# A nanobody against a tryptophan site on an S16 serine protease

A tryptophan stood out on the chosen face of this target, an S16 family serine protease (possibly a single domain) from the Terrabacteria group. It lay in a helical stretch with tyrosine, proline and leucine, beside a strand and near several acidic residues. The binder was a 126-residue nanobody. All structures and binding effects here were computed, and only experiments could confirm them.

Target sequence: LFYENSHTKPKNNIKISGTGGIEEDGTVTPIGGIYHKVLASKNNGAQIMFVPWGNYPGALGAKEDLGAKELEIIPVQNLSEAITYINEM

Starting nanobody: QVQLVESGGGLVQAGDSLRLSCAASGRISRIRVMAWFRQAPGKEREFVAAISWESGSTYYADSVRGRFTISKDNAKNTVNLRMNSLKSEDTAIYYCAAQIPGRRRVTLDEEYFNYWGQGTQVTVSS

A model of the two together, with the target as the first chain:
């Protein structure tokens, strides 16, 4: 849900995707089907994918299995961490 | 293989700080997550903190958030845990653990960590 409906932010040619549930306080929660979410991000040409920490090991495994060398998987605990990462790029 | 060696444990008083270190050696190129777990007497081993090796992102158990800081030193292949404002409830054997990415259902639960250190004792007296 988190970033699933996000579009590419055209900032220096960086495509960003993400997944996860979002609590009212901004906490990012794990989701199902992380393999397919990584595949979708790869197919859409994303360069960065934010994932919940609970999904991070699985997302890394999916990236490796899919050969998605250009996709950087970044685990986050909350939405503000993702925003901070983007602002500091 | 991978070897993990913890150091820095000891006896301190409540309110004190300690810094634990974990040195990784061997075939470490595939490690993507480093973490600290702890086991208090008579309790199950529990997650404390994790750090992504690539991104530096961190994750903390609720019981330590704001008091503990996990960090890494790429040049020395070490992960540190700075523990501030220690409480008697923090008394435990602290374990360093490393995870190589799995294929599917892999989480931060201890069963998904491939390598473990021998542990270092932290004792917090009142």
């Amino acid at each position: 849900l988190f970033y699933e409906n996000s579009h590419t932010k055209p900032k220096n040619n960086i495509k960003i995707s993400g997944t996860g549930g979002i609590e009212e306080d901004g906490t990012v929660t794990p989701i199902g089907g992380i393999y397919h979410k990584v595949l979708a991000s790869k197919n859409n040409g994303a360069q960065i994918m934010f994932v919940p920490w609970g999904n991070y090991p699985g997302a890394l495994g999916a990236k490796e299995d899919l050969g998605a060398k250009e996709l950087e998987i970044i685990p986050v605990q909350n939405l503000s961490e993702a925003i901070t990462y983007i602002n500091e790029m | 293989q991978v070897q993990l060696v913890e150091s820095g444990g000891g006896l301190v008083q409540a309110g004190d700080s300690l810094r634990l270190s974990c040195a990784a050696s061997g075939r470490i190129s595939r490690i993507r997550v480093m973490a600290w777990f702890r086991q208090a007497p008579g309790k199950e081993r529990e997650f404390v903190a994790a750090i992504s090796w690539e991104s530096g992102s961190t994750y903390y158990a609720d019981s330590v958030r704001g008091r503990f800081t996990i960090s890494k030193d790429n040049a020395k292949n070490t992960v540190n845990l700075r523990m501030n404002s220690l409480k008697s409830e923090d008394t435990a054997i602290y374990y360093c653990a490393a995870q190589i990415p799995g294929r599917r259902r892999v989480t931060l639960d201890e069963e998904y960590f491939n390598y473990w250190g021998q542990g270092t004792q932290v004792t917090v007296s009142s």

Numbering runs sequentially along each chain, with no antibody scheme. In the starting model, the nanobody's CDR2 loop gathered around target Trp53 and Pro75, while CDR1 and CDR3 reached target Tyr56, Pro57 and Leu60. In each round, a script made two mutations in the template, the best design so far.

## The Trp53 face and its neighbors

Round 1 combined R32W in CDR1 with I51L in CDR2, and computed binding went down. Binder Arg32 had rested against target Leu60, while Ile51 only grazed Trp53. A rigid indole may have been a poor substitute for a flexible arginine, but the variant could not be placed reliably enough to tell.

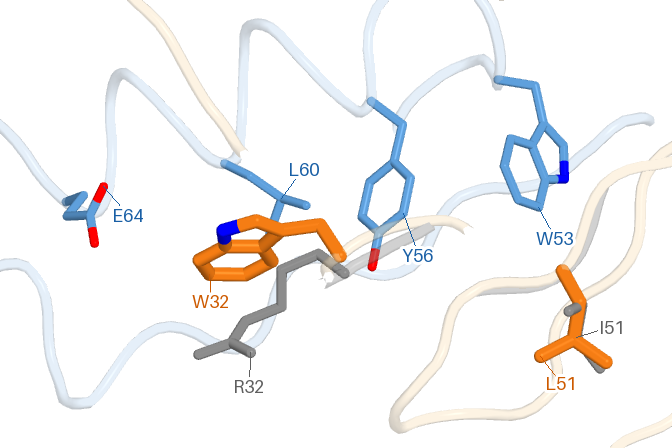
R32W and I51L overlaid on the template pose near target Trp53 and Leu60, with old side chains gray, new ones orange and target residues blue. These views use one predicted model apiece and draw its polar contacts as dashes; the text counts only contacts that most of the models share.

The calculation disfavored round 2, E54Y in CDR2 with P101L in CDR3. Binder Glu54 had sat near target Glu72, a like charge, and Pro101 against Leu60. Any relief from repulsion may have been outweighed by losing proline's restraint on the loop, though no dependable pose emerged.

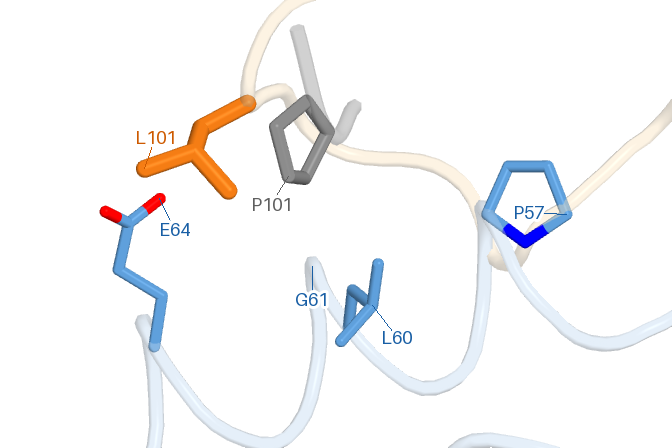
P101L overlaid on the template pose near target Pro57 and Leu60.

With Y59S in CDR2 and G102L in CDR3, round 3 lowered computed binding. Binder Tyr59 had covered target Trp53 and Gln77, a surface too broad for serine to span. Gly102 had only brushed Pro57 and Gly61, and the variant's placement was uncertain.

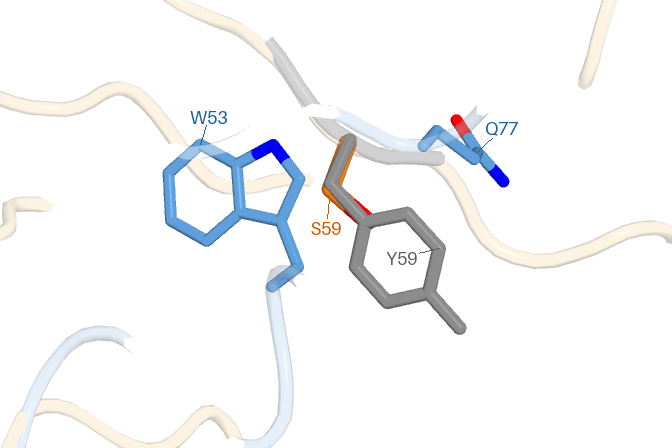
Y59S overlaid on the template pose beside target Trp53 and Gln77.

Round 4 paired V33P in CDR1 with Y59R and was disfavored. Binder Val33 had touched target Tyr56, and Tyr59 had met Trp53 and Gln77. Proline could have distorted CDR1, or the tyrosine ring could have been missed; there was no trustworthy pose to decide between them.

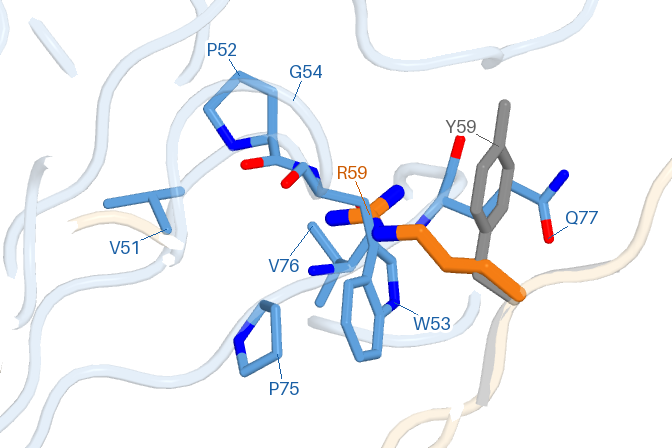
Y59R overlaid on the template pose near target Trp53, Pro75 and Gln77.

For S52T and T58S, both in CDR2, computed binding fell in round 5. Binder Ser52 had nestled among target Trp53, Tyr56 and Pro75, hydrogen-bonding to Tyr56, and the Thr58 backbone had bonded to Trp53. Threonine's extra methyl may have crowded position 52, although the new arrangement was unresolved.

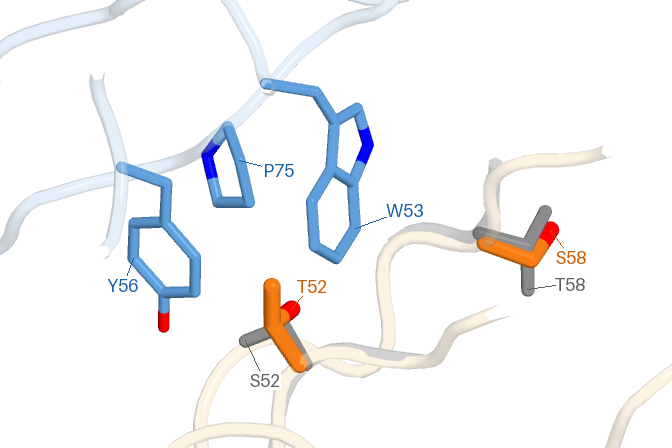
S52T and T58S overlaid on the template pose around target Trp53, Tyr56 and Pro75.

Round 6 brought I51L and Y59R together, which the calculation disfavored. Binder Ile51 had skimmed target Trp53 and Tyr59 had packed against it, but the variant found no convincing pose. Neither mutation had been tested alone, so the blame could not be divided.

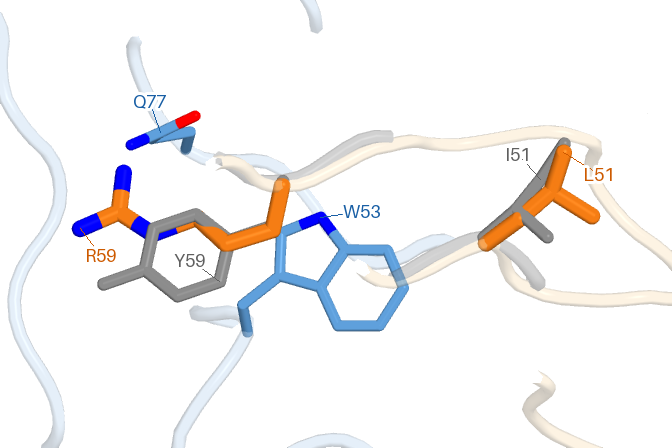
Y59R and I51L overlaid on the template pose beside target Trp53 and Gln77.

## The helical surface and its borders

Round 7 introduced V33I in CDR1 and R104W in CDR3, and computed binding rose sharply. Where binder Val33 had reached only target Tyr56, Ile33 also met Pro57 and Leu60. Trp104 held no lasting contact, whereas Arg104 had touched Tyr35, and binder Val106 slipped away from Pro57. Fuller coverage of a nonpolar patch by isoleucine was a plausible explanation, though the pair was never separated. Both mutations entered the template.

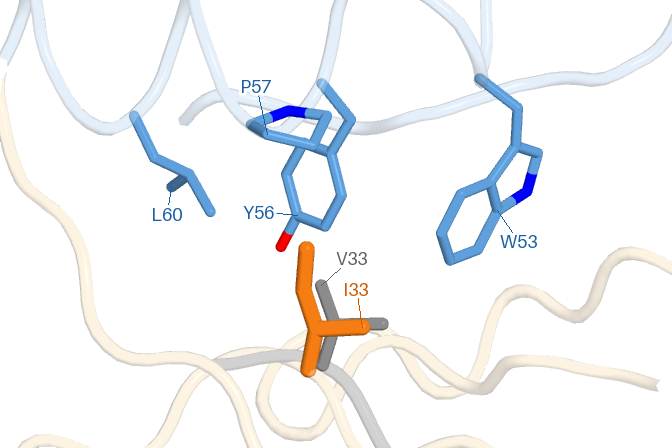
V33I beside target Trp53, Tyr56, Pro57 and Leu60.

Against this new template, S52A with Y59R was strongly disfavored in round 8. Alanine lacked the hydroxyl that binder Ser52 had offered target Tyr56, and arginine replaced the ring lying against Trp53. Either loss could have mattered, and no reliable pose was found.

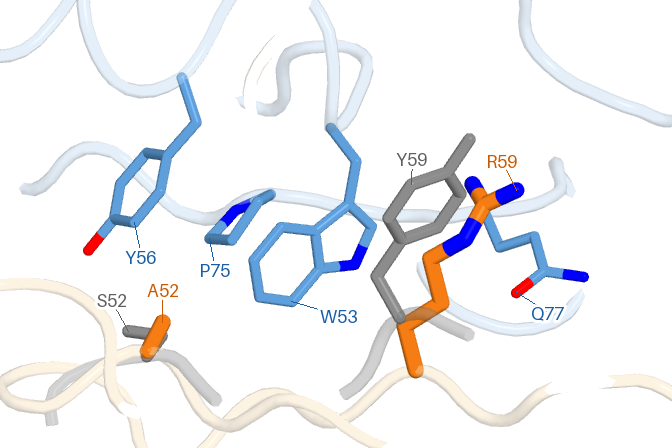
S52A and Y59R near target Trp53, Tyr56, Pro75 and Gln77.

Round 9 made R30S in CDR1 and T107S in CDR3, sending computed binding far down. Binder Arg30 had formed a salt bridge with target Glu64, which serine could not reproduce, while Thr107 had hardly reached Gly54 and Pro57. With the pose uncertain, the cause remained open.

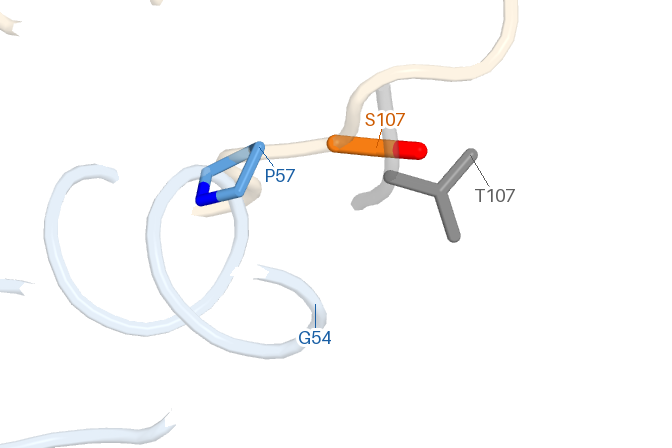
T107S overlaid on the template pose near target Gly54 and Pro57.

In round 10, the CDR2 mutations I51W and S55V were heavily disfavored. Binder Ser55 had leaned on target Ile74, and Ile51 had scarcely met Trp53. Position 51 usually points into a nanobody's core, so tryptophan may have disturbed the loop's footing, but the variant could not be positioned with confidence.

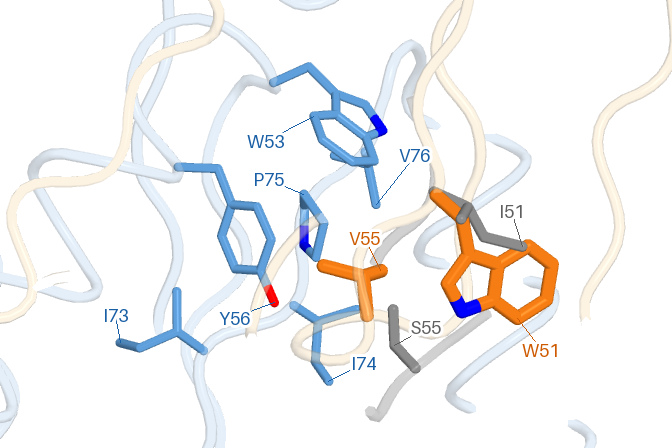
S55V and I51W overlaid on the template pose near target Trp53, Ile74 and Pro75.

Round 11 changed CDR3 with G102Y and R103G, and computed binding dropped steeply. Binder Gly102 had lightly touched target Gly61 and Glu64, while Arg103 had packed against Tyr35 and formed a salt bridge with Asp65. Removing that side chain and relocating the flexible glycine may have reshaped the loop; no settled pose was available to check.

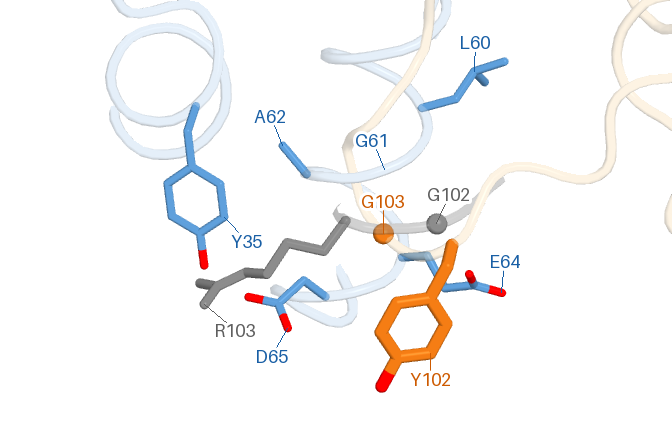
R103G and G102Y overlaid on the template pose near target Tyr35, Glu64 and Asp65.

The calculation strongly disfavored round 12, A50M with S57D in CDR2. Binder Ala50 and Ser57 had both packed against target Trp53, and Ser57 had also touched Pro75 and hydrogen-bonded to its backbone. The nanobody now sat differently, with Met50 against Tyr56, Pro57 and Leu60, and Asp57 against Pro57. Added bulk or charge had apparently been hard to accommodate beside Trp53.

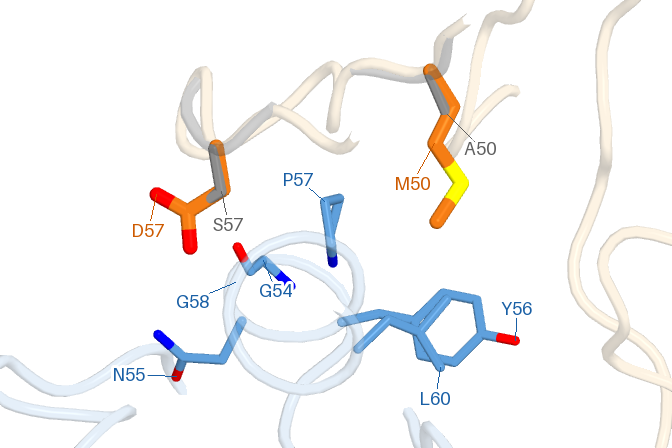
S57D and A50M near target Tyr56, Pro57 and Leu60, with the template overlaid on the new pose.

R32Y in CDR1 and R105Y in CDR3 made up round 13, and computed binding went down a long way. Binder Arg32 had lain against target Leu60, with Arg105 at the fringe of Pro57 and Gly58. As in round 1, an aromatic at position 32 accompanied an unreliable pose, though again with a second mutation.

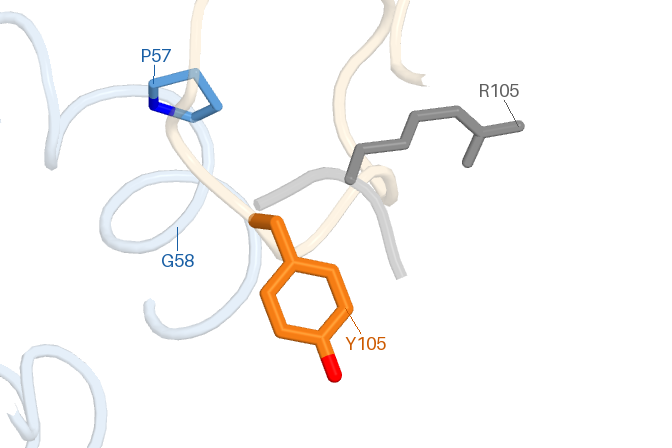
R105Y overlaid on the template pose near target Pro57 and Gly58.

Round 14, R30K with I51Y, was disfavored by a wide margin. Lysine kept the charge with which binder Arg30 had paired with target Glu64, while tyrosine enlarged a residue that had barely reached Trp53. Crowding at position 51 was a reasonable suspicion, unconfirmed without a credible pose.

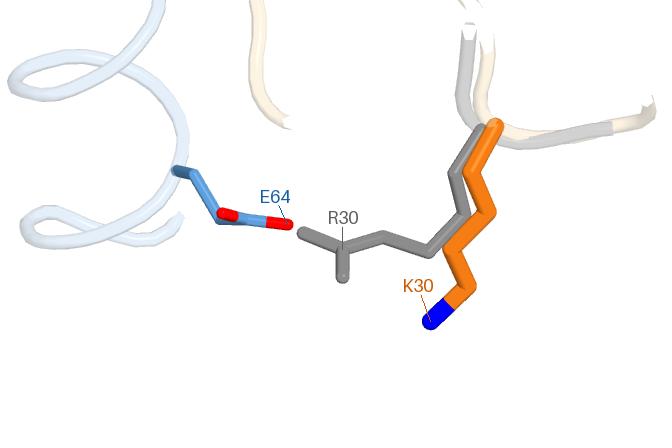
R30K overlaid on the template pose beside target Glu64.

## The strand edge and the Pro57 turn

Round 15 joined S55I in CDR2 to V106E in CDR3, and computed binding went up. Binder Ser55 had packed only on target Ile74, whereas Ile55 spanned Glu72, Ile74 and Pro75. Val106 had been marginal, but Glu106 packed against Pro57 and made a backbone-to-backbone hydrogen bond with Gly58, a bond that did not involve its charge.

Elsewhere, binder Pro101 gained target Pro57, and Trp104 settled against Tyr35 and Ala62. Binder Ser52 lost Pro75, and the Arg30 salt bridge to Glu64 disappeared, so it was evidently dispensable here. Broader packing probably helped, and the similar valine at position 55 in round 10 may have been too short or undone by I51W. Both new mutations were carried forward.

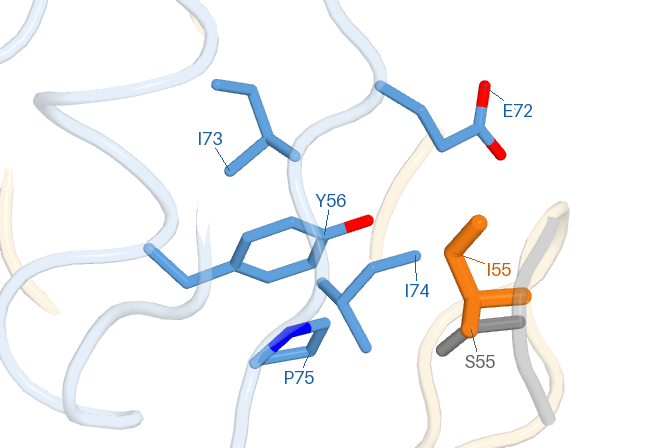
S55I beside target Glu72, Ile74 and Pro75.

With A50Y and E54A in round 16, computed binding fell far below that of the updated template. Binder Tyr50 still touched target Trp53, as alanine had, and Ala54 removed the like-charge pairing with Glu72 without making a steady contact. Binder Tyr112 gained Pro57, but Gln99 and Pro101 lost it, and Ile55 left Pro75. As with methionine earlier, a large residue at position 50 may have pushed the surfaces out of register.

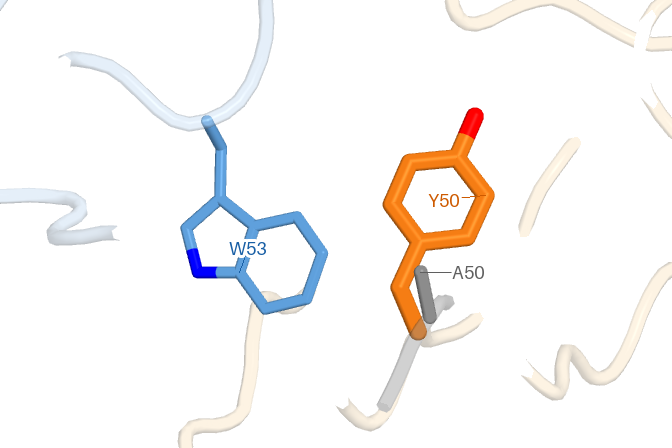
A50Y beside target Trp53.

Round 17 tested I51D in CDR2 with L108Y in CDR3 and was strongly disfavored. Binder Leu108 had bridged target Trp53 and Pro57, whereas Tyr108 kept no stable contact; Asp51, like isoleucine, only grazed Trp53. Binder Ile55 lost Glu72 and Ser57 lost its packing on Pro75. Glu54 moved away from Glu72, and hydrogen bonds appeared from Ser57 to Trp53, Thr58 to Gln77 and Gln99 to Pro57, but these apparently could not offset the lost packing or a possibly buried charge.

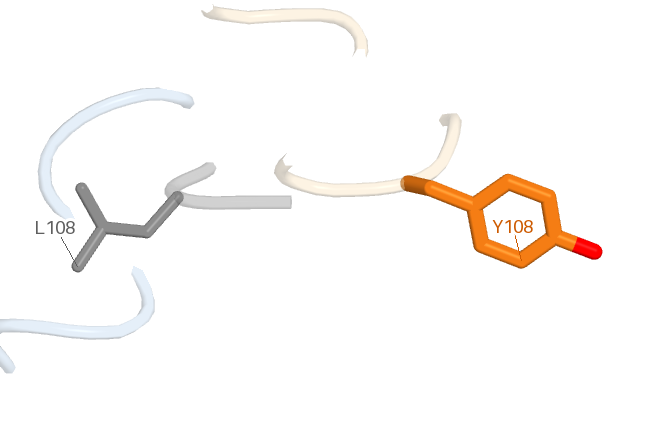
L108Y, with the template overlaid on the new pose and no target residue close enough to draw.

Computed binding plunged in round 18, which combined S52T and S57H in CDR2. Binder Ser52 had hydrogen-bonded to target Tyr56 and Ser57 to the Pro75 backbone, both while packed against Trp53. No firm pose emerged, but the result fitted the idea that these sites suited small hydroxyl-bearing side chains.

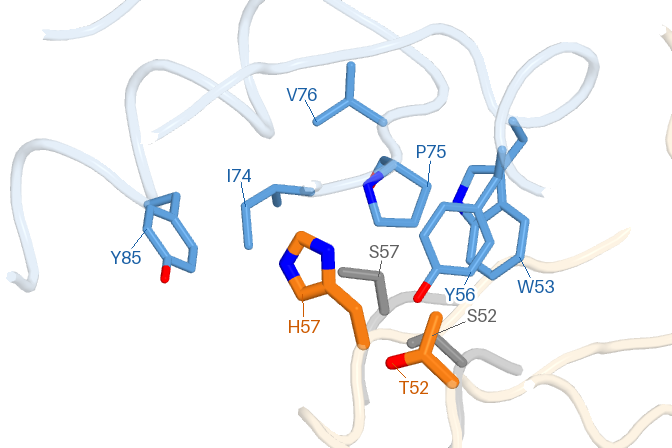
S57H and S52T near target Trp53, Tyr56 and Pro75.

Round 19 placed P101L and L108F in CDR3, and the calculation disfavored them greatly. Binder Pro101 had touched target Pro57 and Leu60, whereas Leu101 touched Leu60 and Glu64. Phe108 kept Trp53 but gave up leucine's contact with Pro57. Binder Ala50 also lost Trp53, and the backbone bonds from Tyr60 to Gln77 and Glu106 to Gly58 vanished. The larger residues seemed to have loosened the fit around Pro57.

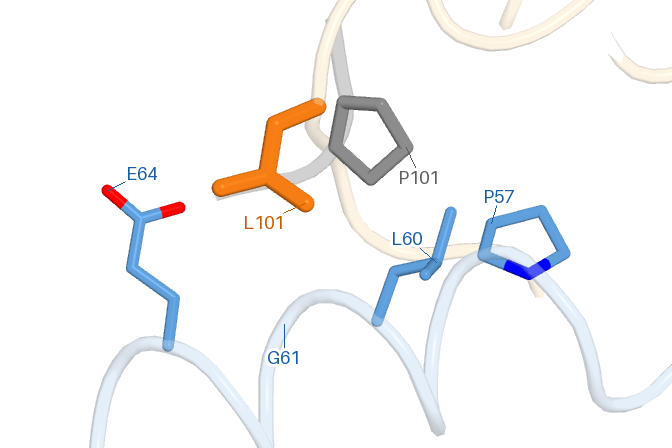
P101L near target Pro57, Leu60 and Glu64.

## The whole interface

The best design was the round 15 template, carrying V33I, S55I, R104W and V106E. Its computed binding was far above the starting level, and its interface was modelled with confidence.

Final nanobody: QVQLVESGGGLVQAGDSLRLSCAASGRISRIRIMAWFRQAPGKEREFVAAISWEIGSTYYADSVRGRFTISKDNAKNTVNLRMNSLKSEDTAIYYCAAQIPGRWRETLDEEYFNYWGQGTQVTVSS

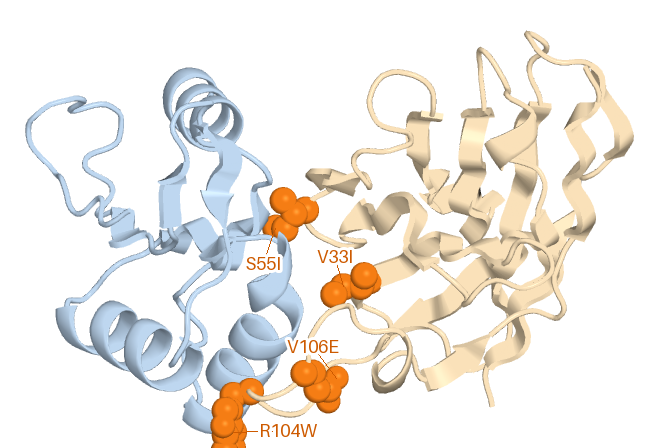
The final complex, with the target pale blue, the binder pale orange and side chains changed from the start as orange spheres.

Because mutations came in pairs, preferences at single positions remained inferences. The predictions favored a close fit around target Trp53, with small binder residues Ala50, Ser52 and Ser57, an aromatic Tyr59, and an unchanged Ile51 behind them. The serines supplied hydrogen bonds to target Tyr56 and the Pro75 backbone.

Around that center, they favored branched nonpolar side chains: binder Ile33 on target Tyr56 and Pro57, Ile55 along the strand at Ile74 and Pro75, and Leu108 between Trp53 and Pro57. Binder Pro101 and Glu106 completed the cover of Pro57, while Arg32 met Leu60 and Trp104 met Tyr35 and Ala62.

The calculation disfavored designs with extra bulk at binder positions 50, 52 or 57, aromatics at 32 or 108, or replacements of Ile51, Tyr59 or Pro101. Neither variant that removed the charge of binder Glu54 came out ahead, and the predictions appeared to value continuous packing from Trp53 across Pro57 above charge pairing at the rim.